How does a small protein grip a surface that is both greasy and polar? This site on an archaeal acylphosphatase mixes tyrosine rings and other nonpolar side chains with an arginine and several amides. A binder has to cover the nonpolar parts while supplying partners for the polar groups it takes out of water.

The target sequence is: MKRIRFFVSGKVQGVCYRYYSANKAQELGLKGFVRNIPNGKVEVVVEGPEERVAVFMKYCKNNPGYSRVERIEVVEEKEVEKPLFSDFKIKY

The starting binder is: DELIDEFPEMPPSDKMDLFMEVAHEGDEKALIKLIKKMKKDKKLSKDFFDMLKKIVKGSGFPKSYKKFILKYLN

The predicted pose of the binder on its target:
Amino acid sequence: MKRIRFFVSGKVQGVCYRYYSANKAQELGLKGFVRNIPNGKVEVVVEGPEERVAVFMKYCKNNPGYSRVERIEVVEEKEVEKPLFSDFKIKY
Amino acid sequence: DELIDEFPEMPPSDKMDLFMEVAHEGDEKALIKLIKKMKKDKKLSKDFFDMLKKIVKGSGFPKSYKKFILKYLN
Repeated sequence: MKRIRFFVSGKVQGVCYRYYSANKAQELGLKGFVRNIPNGKVEVVVEGPEERVAVFMKYCKNNPGYSRVERIEVVEEKEVEKPLFSDFKIKY
Repeated sequence: DELIDEFPEMPPSDKMDLFMEVAHEGDEKALIKLIKKMKKDKKLSKDFFDMLKKIVKGSGFPKSYKKFILKYLN
């Protein structure tokens, strides 16, 4: 099981990026959260099977909805044995 | 939901995501309540509503549900 923390830059606030990414994570059975950062970025923490996390990361990069993703910056990536999260939520 | 009661204090970006979450849950009473708050919110621009309508139109919601939502947004 893998946990990744990353930031998303671009036109990603005010375009439902969090809704689309949370919905995709829930569809894949992944746990964690997504939130807007005051600097205009989106922060994501996601955990689950490595293969599903990879599918999710690809989705997050490919301009969900009307977003315009410019950059993804991974700041933490580690193997974990037990989950930290019970679900995937949007943090407001 | 309690987030719906906090809606007026939220920034516009949060309001758009919350709308789609409420719509996804399928609770029509909660959604109508939220739409009424949005229409009274003078800080929400025409651009906000235009984007939200596009997102609803492009969503995976049933056609009749999209029609319902779009009618109330007008």

Binder helix 2 runs past the target's Cys16, Arg18, Tyr19 and Tyr92, while helix 4 meets its Val15, Cys16, Tyr20 and Tyr66. Each trial mutates the running best and is compared with it. All structures and outcomes here are a computer model's predictions, and none is a laboratory measurement.

What does M16Q/K54P do to the starting design? Predicted affinity falls sharply. Binder Met16 rests against target Cys16, and binder Lys54 against target Tyr66, but the variant has no reliable placement. Glutamine makes a nonpolar contact more polar, and proline lacks the backbone NH that helix 4 would use. Either could be responsible.

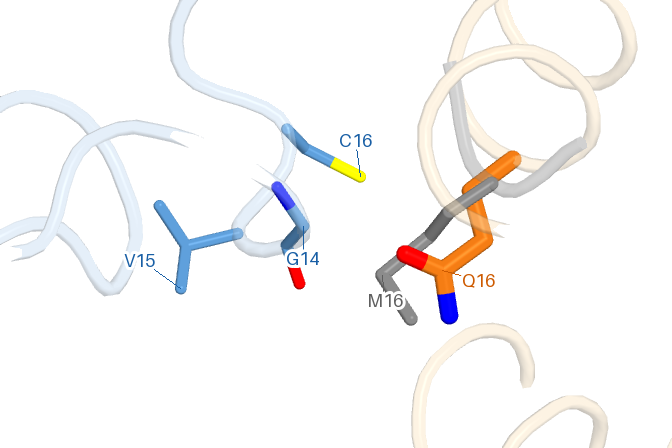
M16Q near target Gly14, Val15 and Cys16, with the old side chain gray, the new one orange and target residues blue. Each close-up shows one of several predicted models, with close polar atoms joined by dashes; the text counts only contacts that most of the models share.

How does I55L fare? It comes out behind in the prediction. Binder Ile55 touches target Val15, Cys16, Tyr20 and Tyr66, whereas the leucine variant cannot be docked with confidence. The two side chains are isomers, so the position of the branch may matter here.

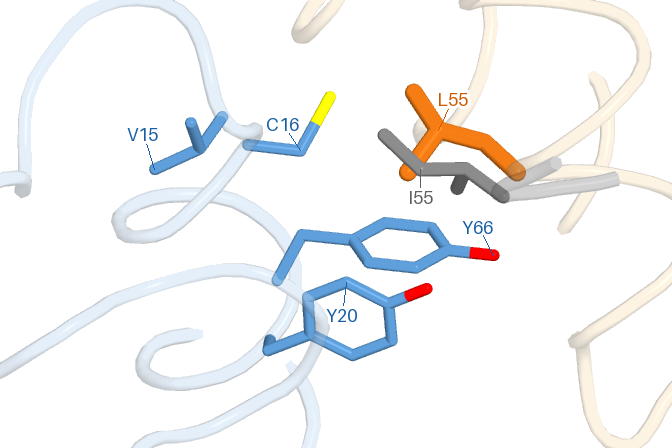
I55L beside target Val15, Cys16, Tyr20 and Tyr66.

And I55E, at the same position? This variant is predicted to bind much worse, and its pose is uncertain. Placing a carboxylate in the largely nonpolar patch that binder Ile55 covers probably strips water from the charge with little in return.

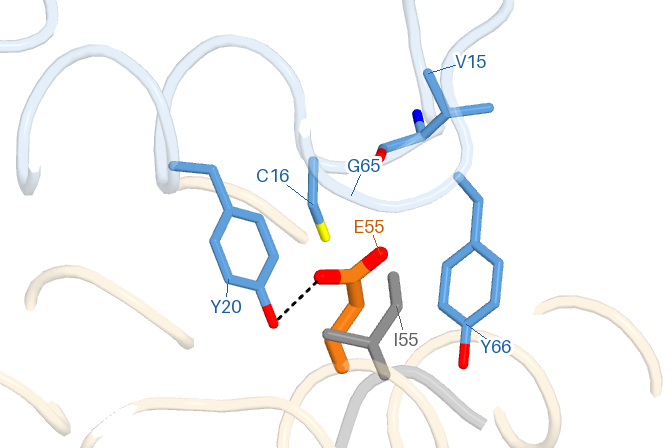
I55E with target Val15, Cys16, Tyr20, Gly65 and Tyr66.

What follows from M16Y/E21F? The pair scores far below the running best, with no dependable pose. Tyrosine may be too bulky where binder Met16 meets target Cys16. Binder Glu21 lies against target Ile90 and Tyr92 and hydrogen-bonds to the latter, which a phenylalanine side chain cannot do. The two effects cannot be separated.

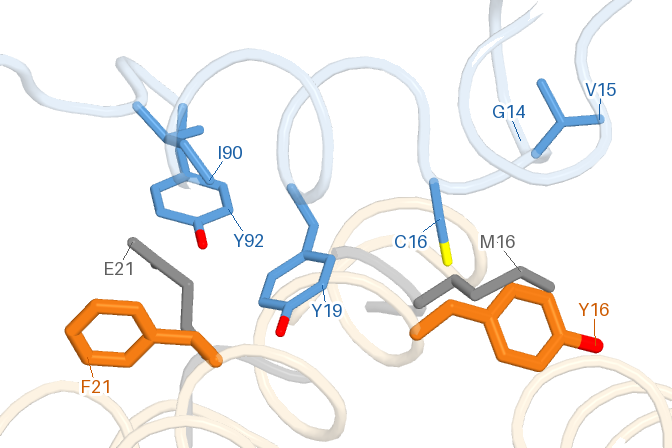
M16Y/E21F among target Val15, Cys16, Tyr19, Ile90 and Tyr92.

What happens with H24K? Predicted affinity rises, and this becomes the running best. Binder His24 touches and hydrogen-bonds to target Tyr19. Lysine gives up that bond but keeps the contact, adds one with target Asn23, and hydrogen-bonds to both Asn23 and Gln26. Its long, flexible chain seems suited to lying along the ring while its amino group reaches the amides.

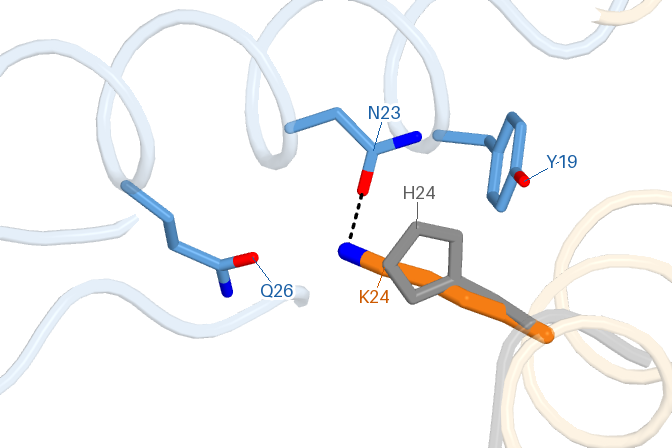
H24K with target Tyr19, Asn23 and Gln26.

With Lys24 carried forward, how does L3F/I55M compare? It comes out far behind in the prediction. Binder Leu3 touches target Tyr92, but Phe3 finds no lasting contact. Met55 keeps target Val15, Cys16 and Tyr66 and adds Tyr20, which Ile55 misses in the running best. Elsewhere, binder Ser13 loses its hydrogen bond to target Asn36. The lost contacts may explain the drop, though neither mutation is isolated.

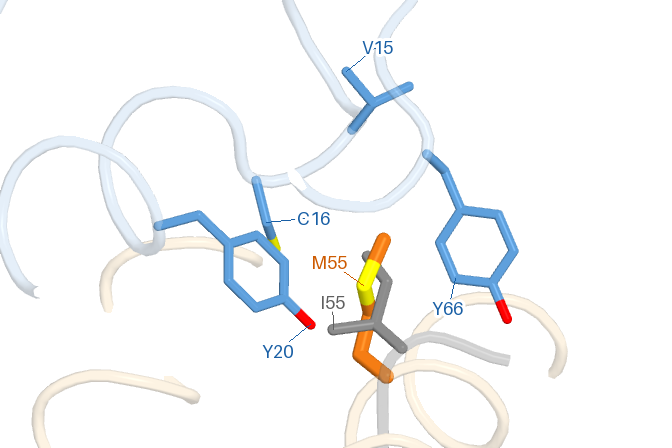
I55M beside target Val15, Cys16, Tyr20 and Tyr66.

What is the effect of M51F/I55L? Predicted affinity decreases. Like the methionine it replaces, binder Phe51 touches target Tyr66, and it also reaches Val15, while Leu55 trades Val15 for Tyr20. Binder Asp17 gains a backbone hydrogen bond to target Tyr92, but the binder's Ser13 loses its bond to target Asn36 and its Glu21 leaves target Ile90. Repacking helix 4 appears to shift helix 2 as well.

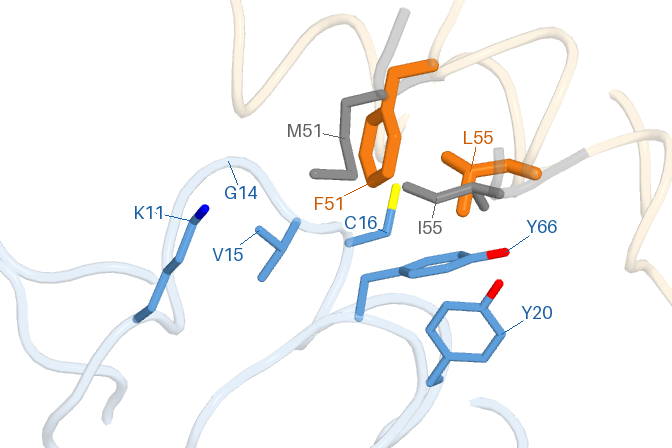
M51F/I55L near target Gly14, Val15, Cys16, Tyr20 and Tyr66.

Where does E21K/K54H land? It scores far below the running best and has no trustworthy placement. Reversing the charge of binder Glu21 removes the carboxylate that bonds to target Tyr92, and histidine offers a different shape where binder Lys54 lies on target Tyr66. Both are plausible costs.

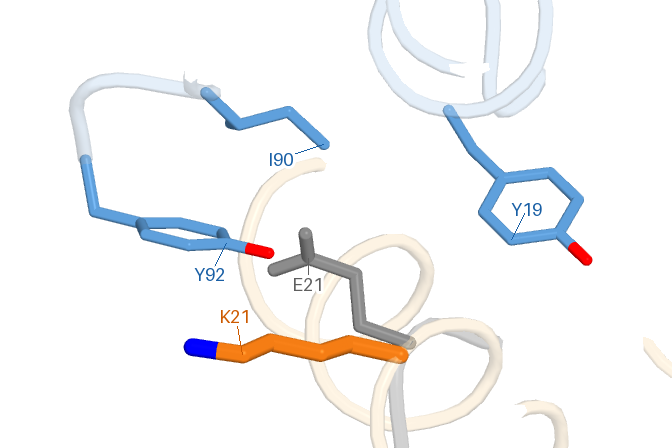
E21K, laid onto the earlier design's pose, with target Tyr19, Ile90 and Tyr92.

How does I55L behave alone in the Lys24 design? Predicted affinity falls steeply. Binder Leu55 keeps target Cys16 and Tyr66 and gains Tyr20 but loses Val15, and the bond from binder Ser13 to target Asn36 disappears. Isoleucine branches closer to the backbone, which may be what lets it fit against Val15.

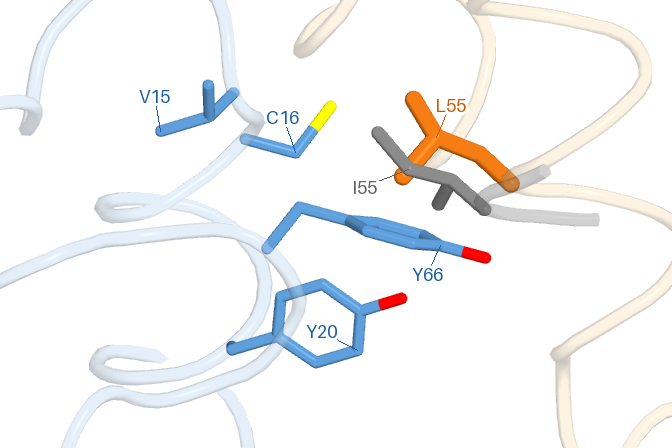
I55L with target Val15, Cys16, Tyr20 and Tyr66.

What comes of D14N/E21R? The design is predicted to bind far worse, and the model cannot place it reliably. Binder Asp14 touches target Tyr92 and forms a salt bridge with target Arg18, which neutral asparagine cannot match. Arg21 also puts a positive charge where binder Glu21 bonds to Tyr92. Losing two acids probably suits this region poorly.

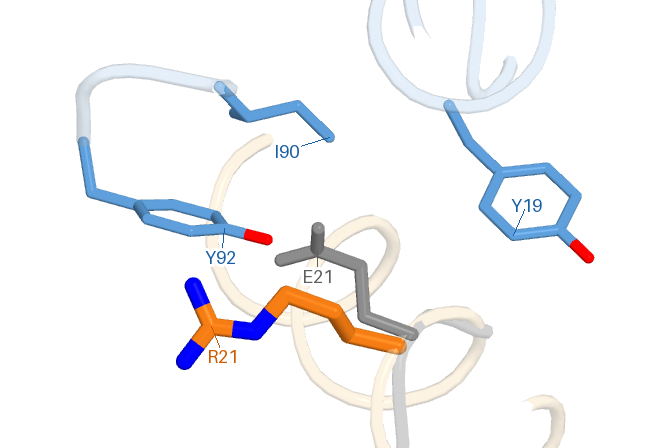
E21R, laid onto the earlier design's pose, near target Tyr19, Ile90 and Tyr92.

What does M20I change? Predicted affinity decreases greatly, and no clear pose emerges. Binder Met20 lies against target Tyr19 in the running best. Isoleucine is also nonpolar but shorter and branched, so reach and flexibility may be what this contact needs.

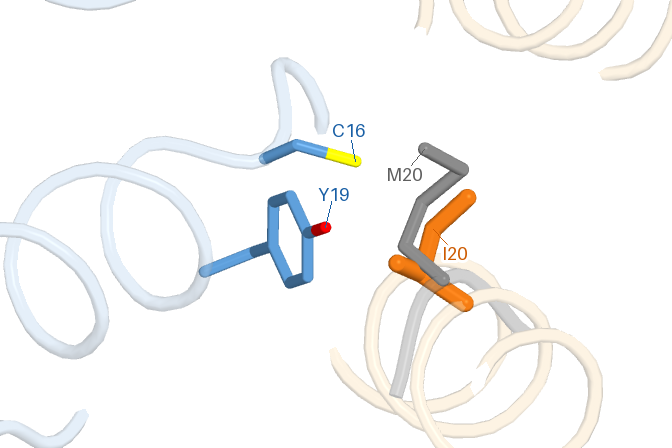
M20I beside target Cys16 and Tyr19.

What about G60N? The prediction stays about level, and the mutation is not kept. Neither glycine nor asparagine at this binder loop position makes a steady target contact, which fits the lack of change.

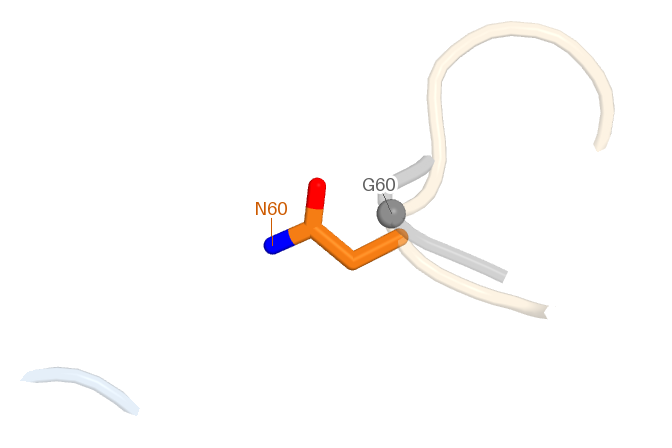
G60N, with no target residue close enough to draw.

How does M16Q/I55P turn out? It scores far below the running best, without a convincing pose. Binder Met16 and Ile55 both touch target Cys16, and Ile55 also covers Val15 and Tyr66. Glutamine may weaken that nonpolar packing and proline may distort helix 4, but their shares are unknown.

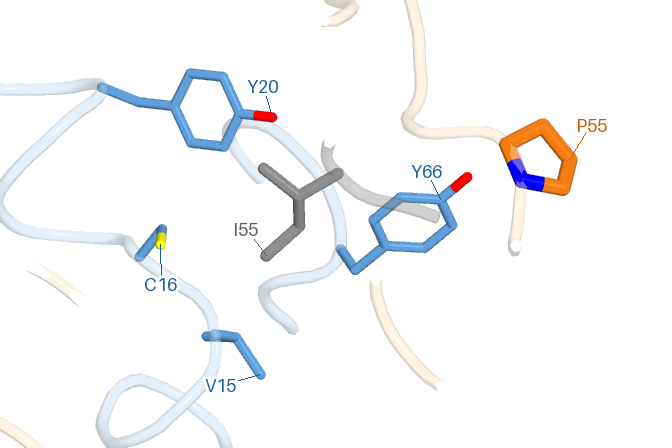
I55P, laid onto the earlier design's pose, with target Val15, Cys16, Tyr20 and Tyr66.

What happens under D17G? Predicted affinity falls a long way, and the placement becomes uncertain. Binder Asp17 touches target Cys16, Arg18 and Tyr92, forms a salt bridge with Arg18, and hydrogen-bonds to the backbone of Tyr19. Glycine removes the side chain that ties these together and probably loosens helix 2 too.

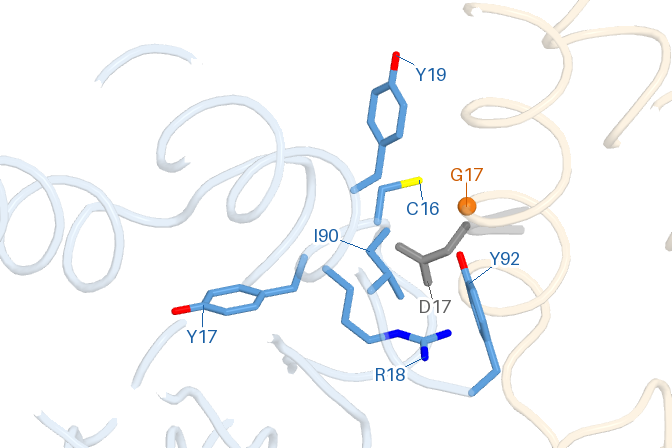
D17G among target Cys16, Tyr17, Arg18, Tyr19, Ile90 and Tyr92.

How does K24G/K54Y compare? The pair comes out far behind in the prediction, with no reliable pose. Glycine cannot reproduce binder Lys24's packing on target Tyr19 or its bonds to Asn23 and Gln26. That is a likely cost, although replacing binder Lys54 with a bulky ring beside target Tyr66 could also contribute.

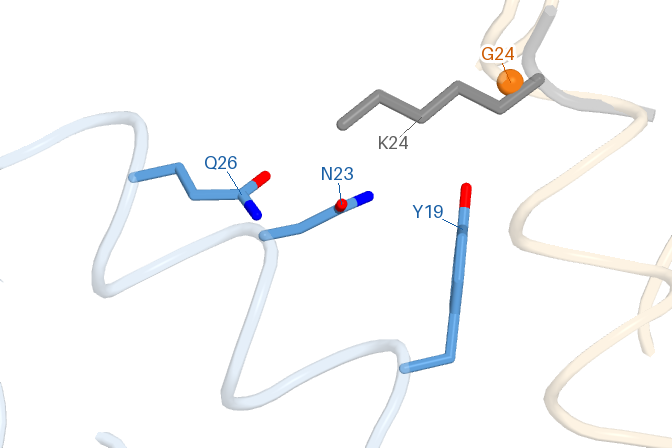
K24G with target Tyr19, Asn23 and Gln26.

And D14N/E21L? This design is predicted to bind much worse and cannot be confidently positioned. Binder Asn14 again lacks the charge for a salt bridge with target Arg18. Leu21 might pack against target Ile90 and Tyr92, but its side chain cannot make glutamate's hydrogen bond. As before, either loss could matter.

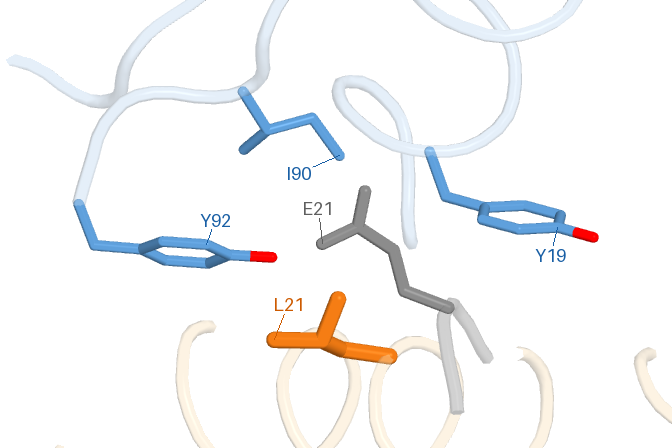
E21L near target Tyr19, Ile90 and Tyr92.

What does P11S/L18F bring? Predicted affinity increases, giving a new running best. Binder Phe18 keeps leucine's packing and backbone hydrogen bond with target Tyr92, and position 11 makes no steady contact before or after. The binder's Ser13 and Asp17 gain hydrogen bonds to the backbones of target Gly14 and Arg18, respectively, while its Met10 leaves Tyr92. Freeing the loop from proline may let helix 2 settle differently, but the credit cannot be assigned.

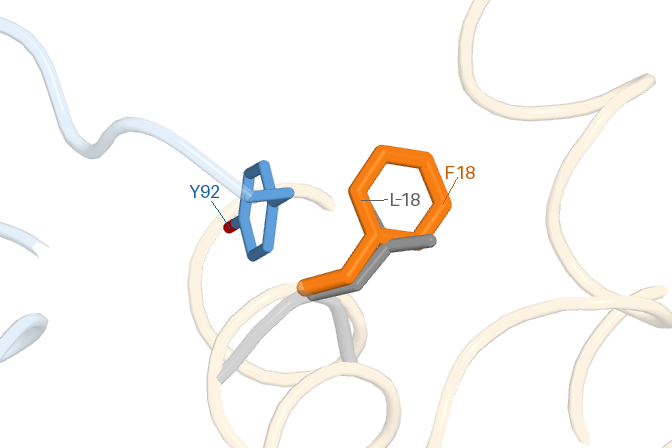
L18F beside target Tyr92.

Starting from that design, how does D1N/F18L do? It scores above the running best and takes its place. Restored binder Leu18 makes the same contacts with target Tyr92, and binder Met10 returns to that residue, while binder Asp17 loses its bond to the backbone of target Arg18. Position 1 has no steady contact in either form. Phe18 thus appears dispensable, but the contacts do not clearly explain the gain.

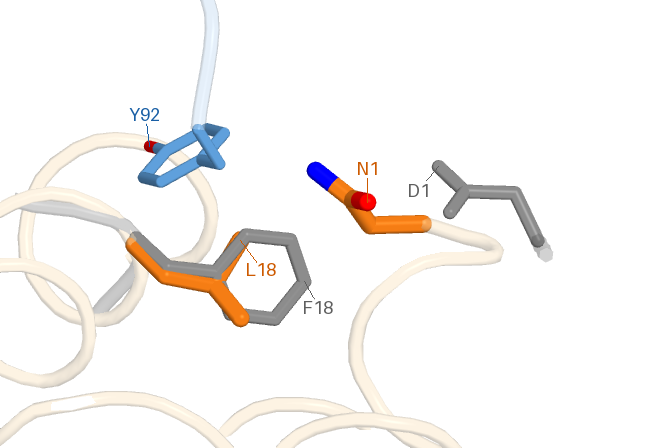
D1N/F18L, with target Tyr92 drawn.

With Asn1, Ser11 and Lys24 in place, what does E6K/I55L do? Predicted affinity falls sharply. Binder position 6 has no steady target contact with either charge. Leu55 keeps target Cys16, Tyr20 and Tyr66 but once more loses Val15. The earlier trials make leucine the likelier cause, though the charge reversal may contribute.

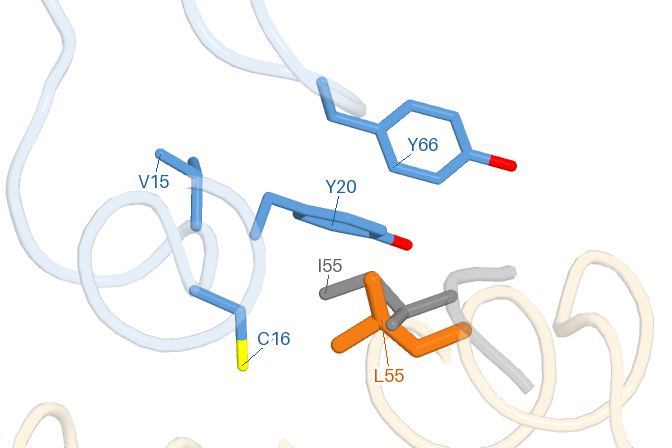
I55L against target Val15, Cys16, Tyr20 and Tyr66.

The best design overall carries D1N/P11S/H24K. It is predicted to bind far better than the start, with a confidently modelled interface.

Its sequence is: NELIDEFPEMSPSDKMDLFMEVAKEGDEKALIKLIKKMKKDKKLSKDFFDMLKKIVKGSGFPKSYKKFILKYLN

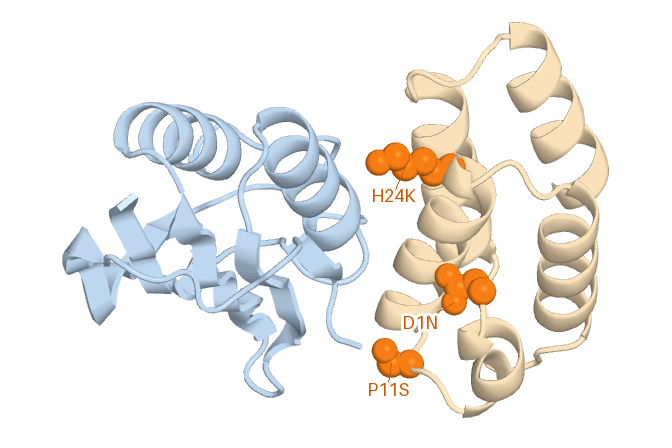
The whole final complex, with the target pale blue, the binder pale orange and the side chains that differ from the start as orange spheres.

For this target, the predictions favor a helix 2 that pairs polar groups precisely. Binder Asp14 and Asp17 meet target Arg18, Ser13 bonds to target Gly14, Arg18 and Asn36, and Glu21 bonds to target Tyr92. A long hydrogen-bond donor at binder position 24, here lysine, reaches target Asn23 and Gln26.

The favored nonpolar contacts depend on shape. Binder Ile55 fits target Val15, Cys16, Tyr20 and Tyr66, with Met51 and Lys54 also lying on Tyr66. Flexible methionines at binder positions 16 and 20 cover target Cys16 and Tyr19, and the binder's Leu3, Met10 and Leu18 gather around target Tyr92. Away from these contacts, Asn1 and Ser11 are favored together, for unclear reasons.

Single mutations in the predictions argue against leucine or glutamate at binder position 55, isoleucine at 20 and glycine at 17. Proline in helix 4, replacing Met16 or Lys54, and removing the acids at 14 and 21 also look unfavorable, although that evidence comes only from paired mutations.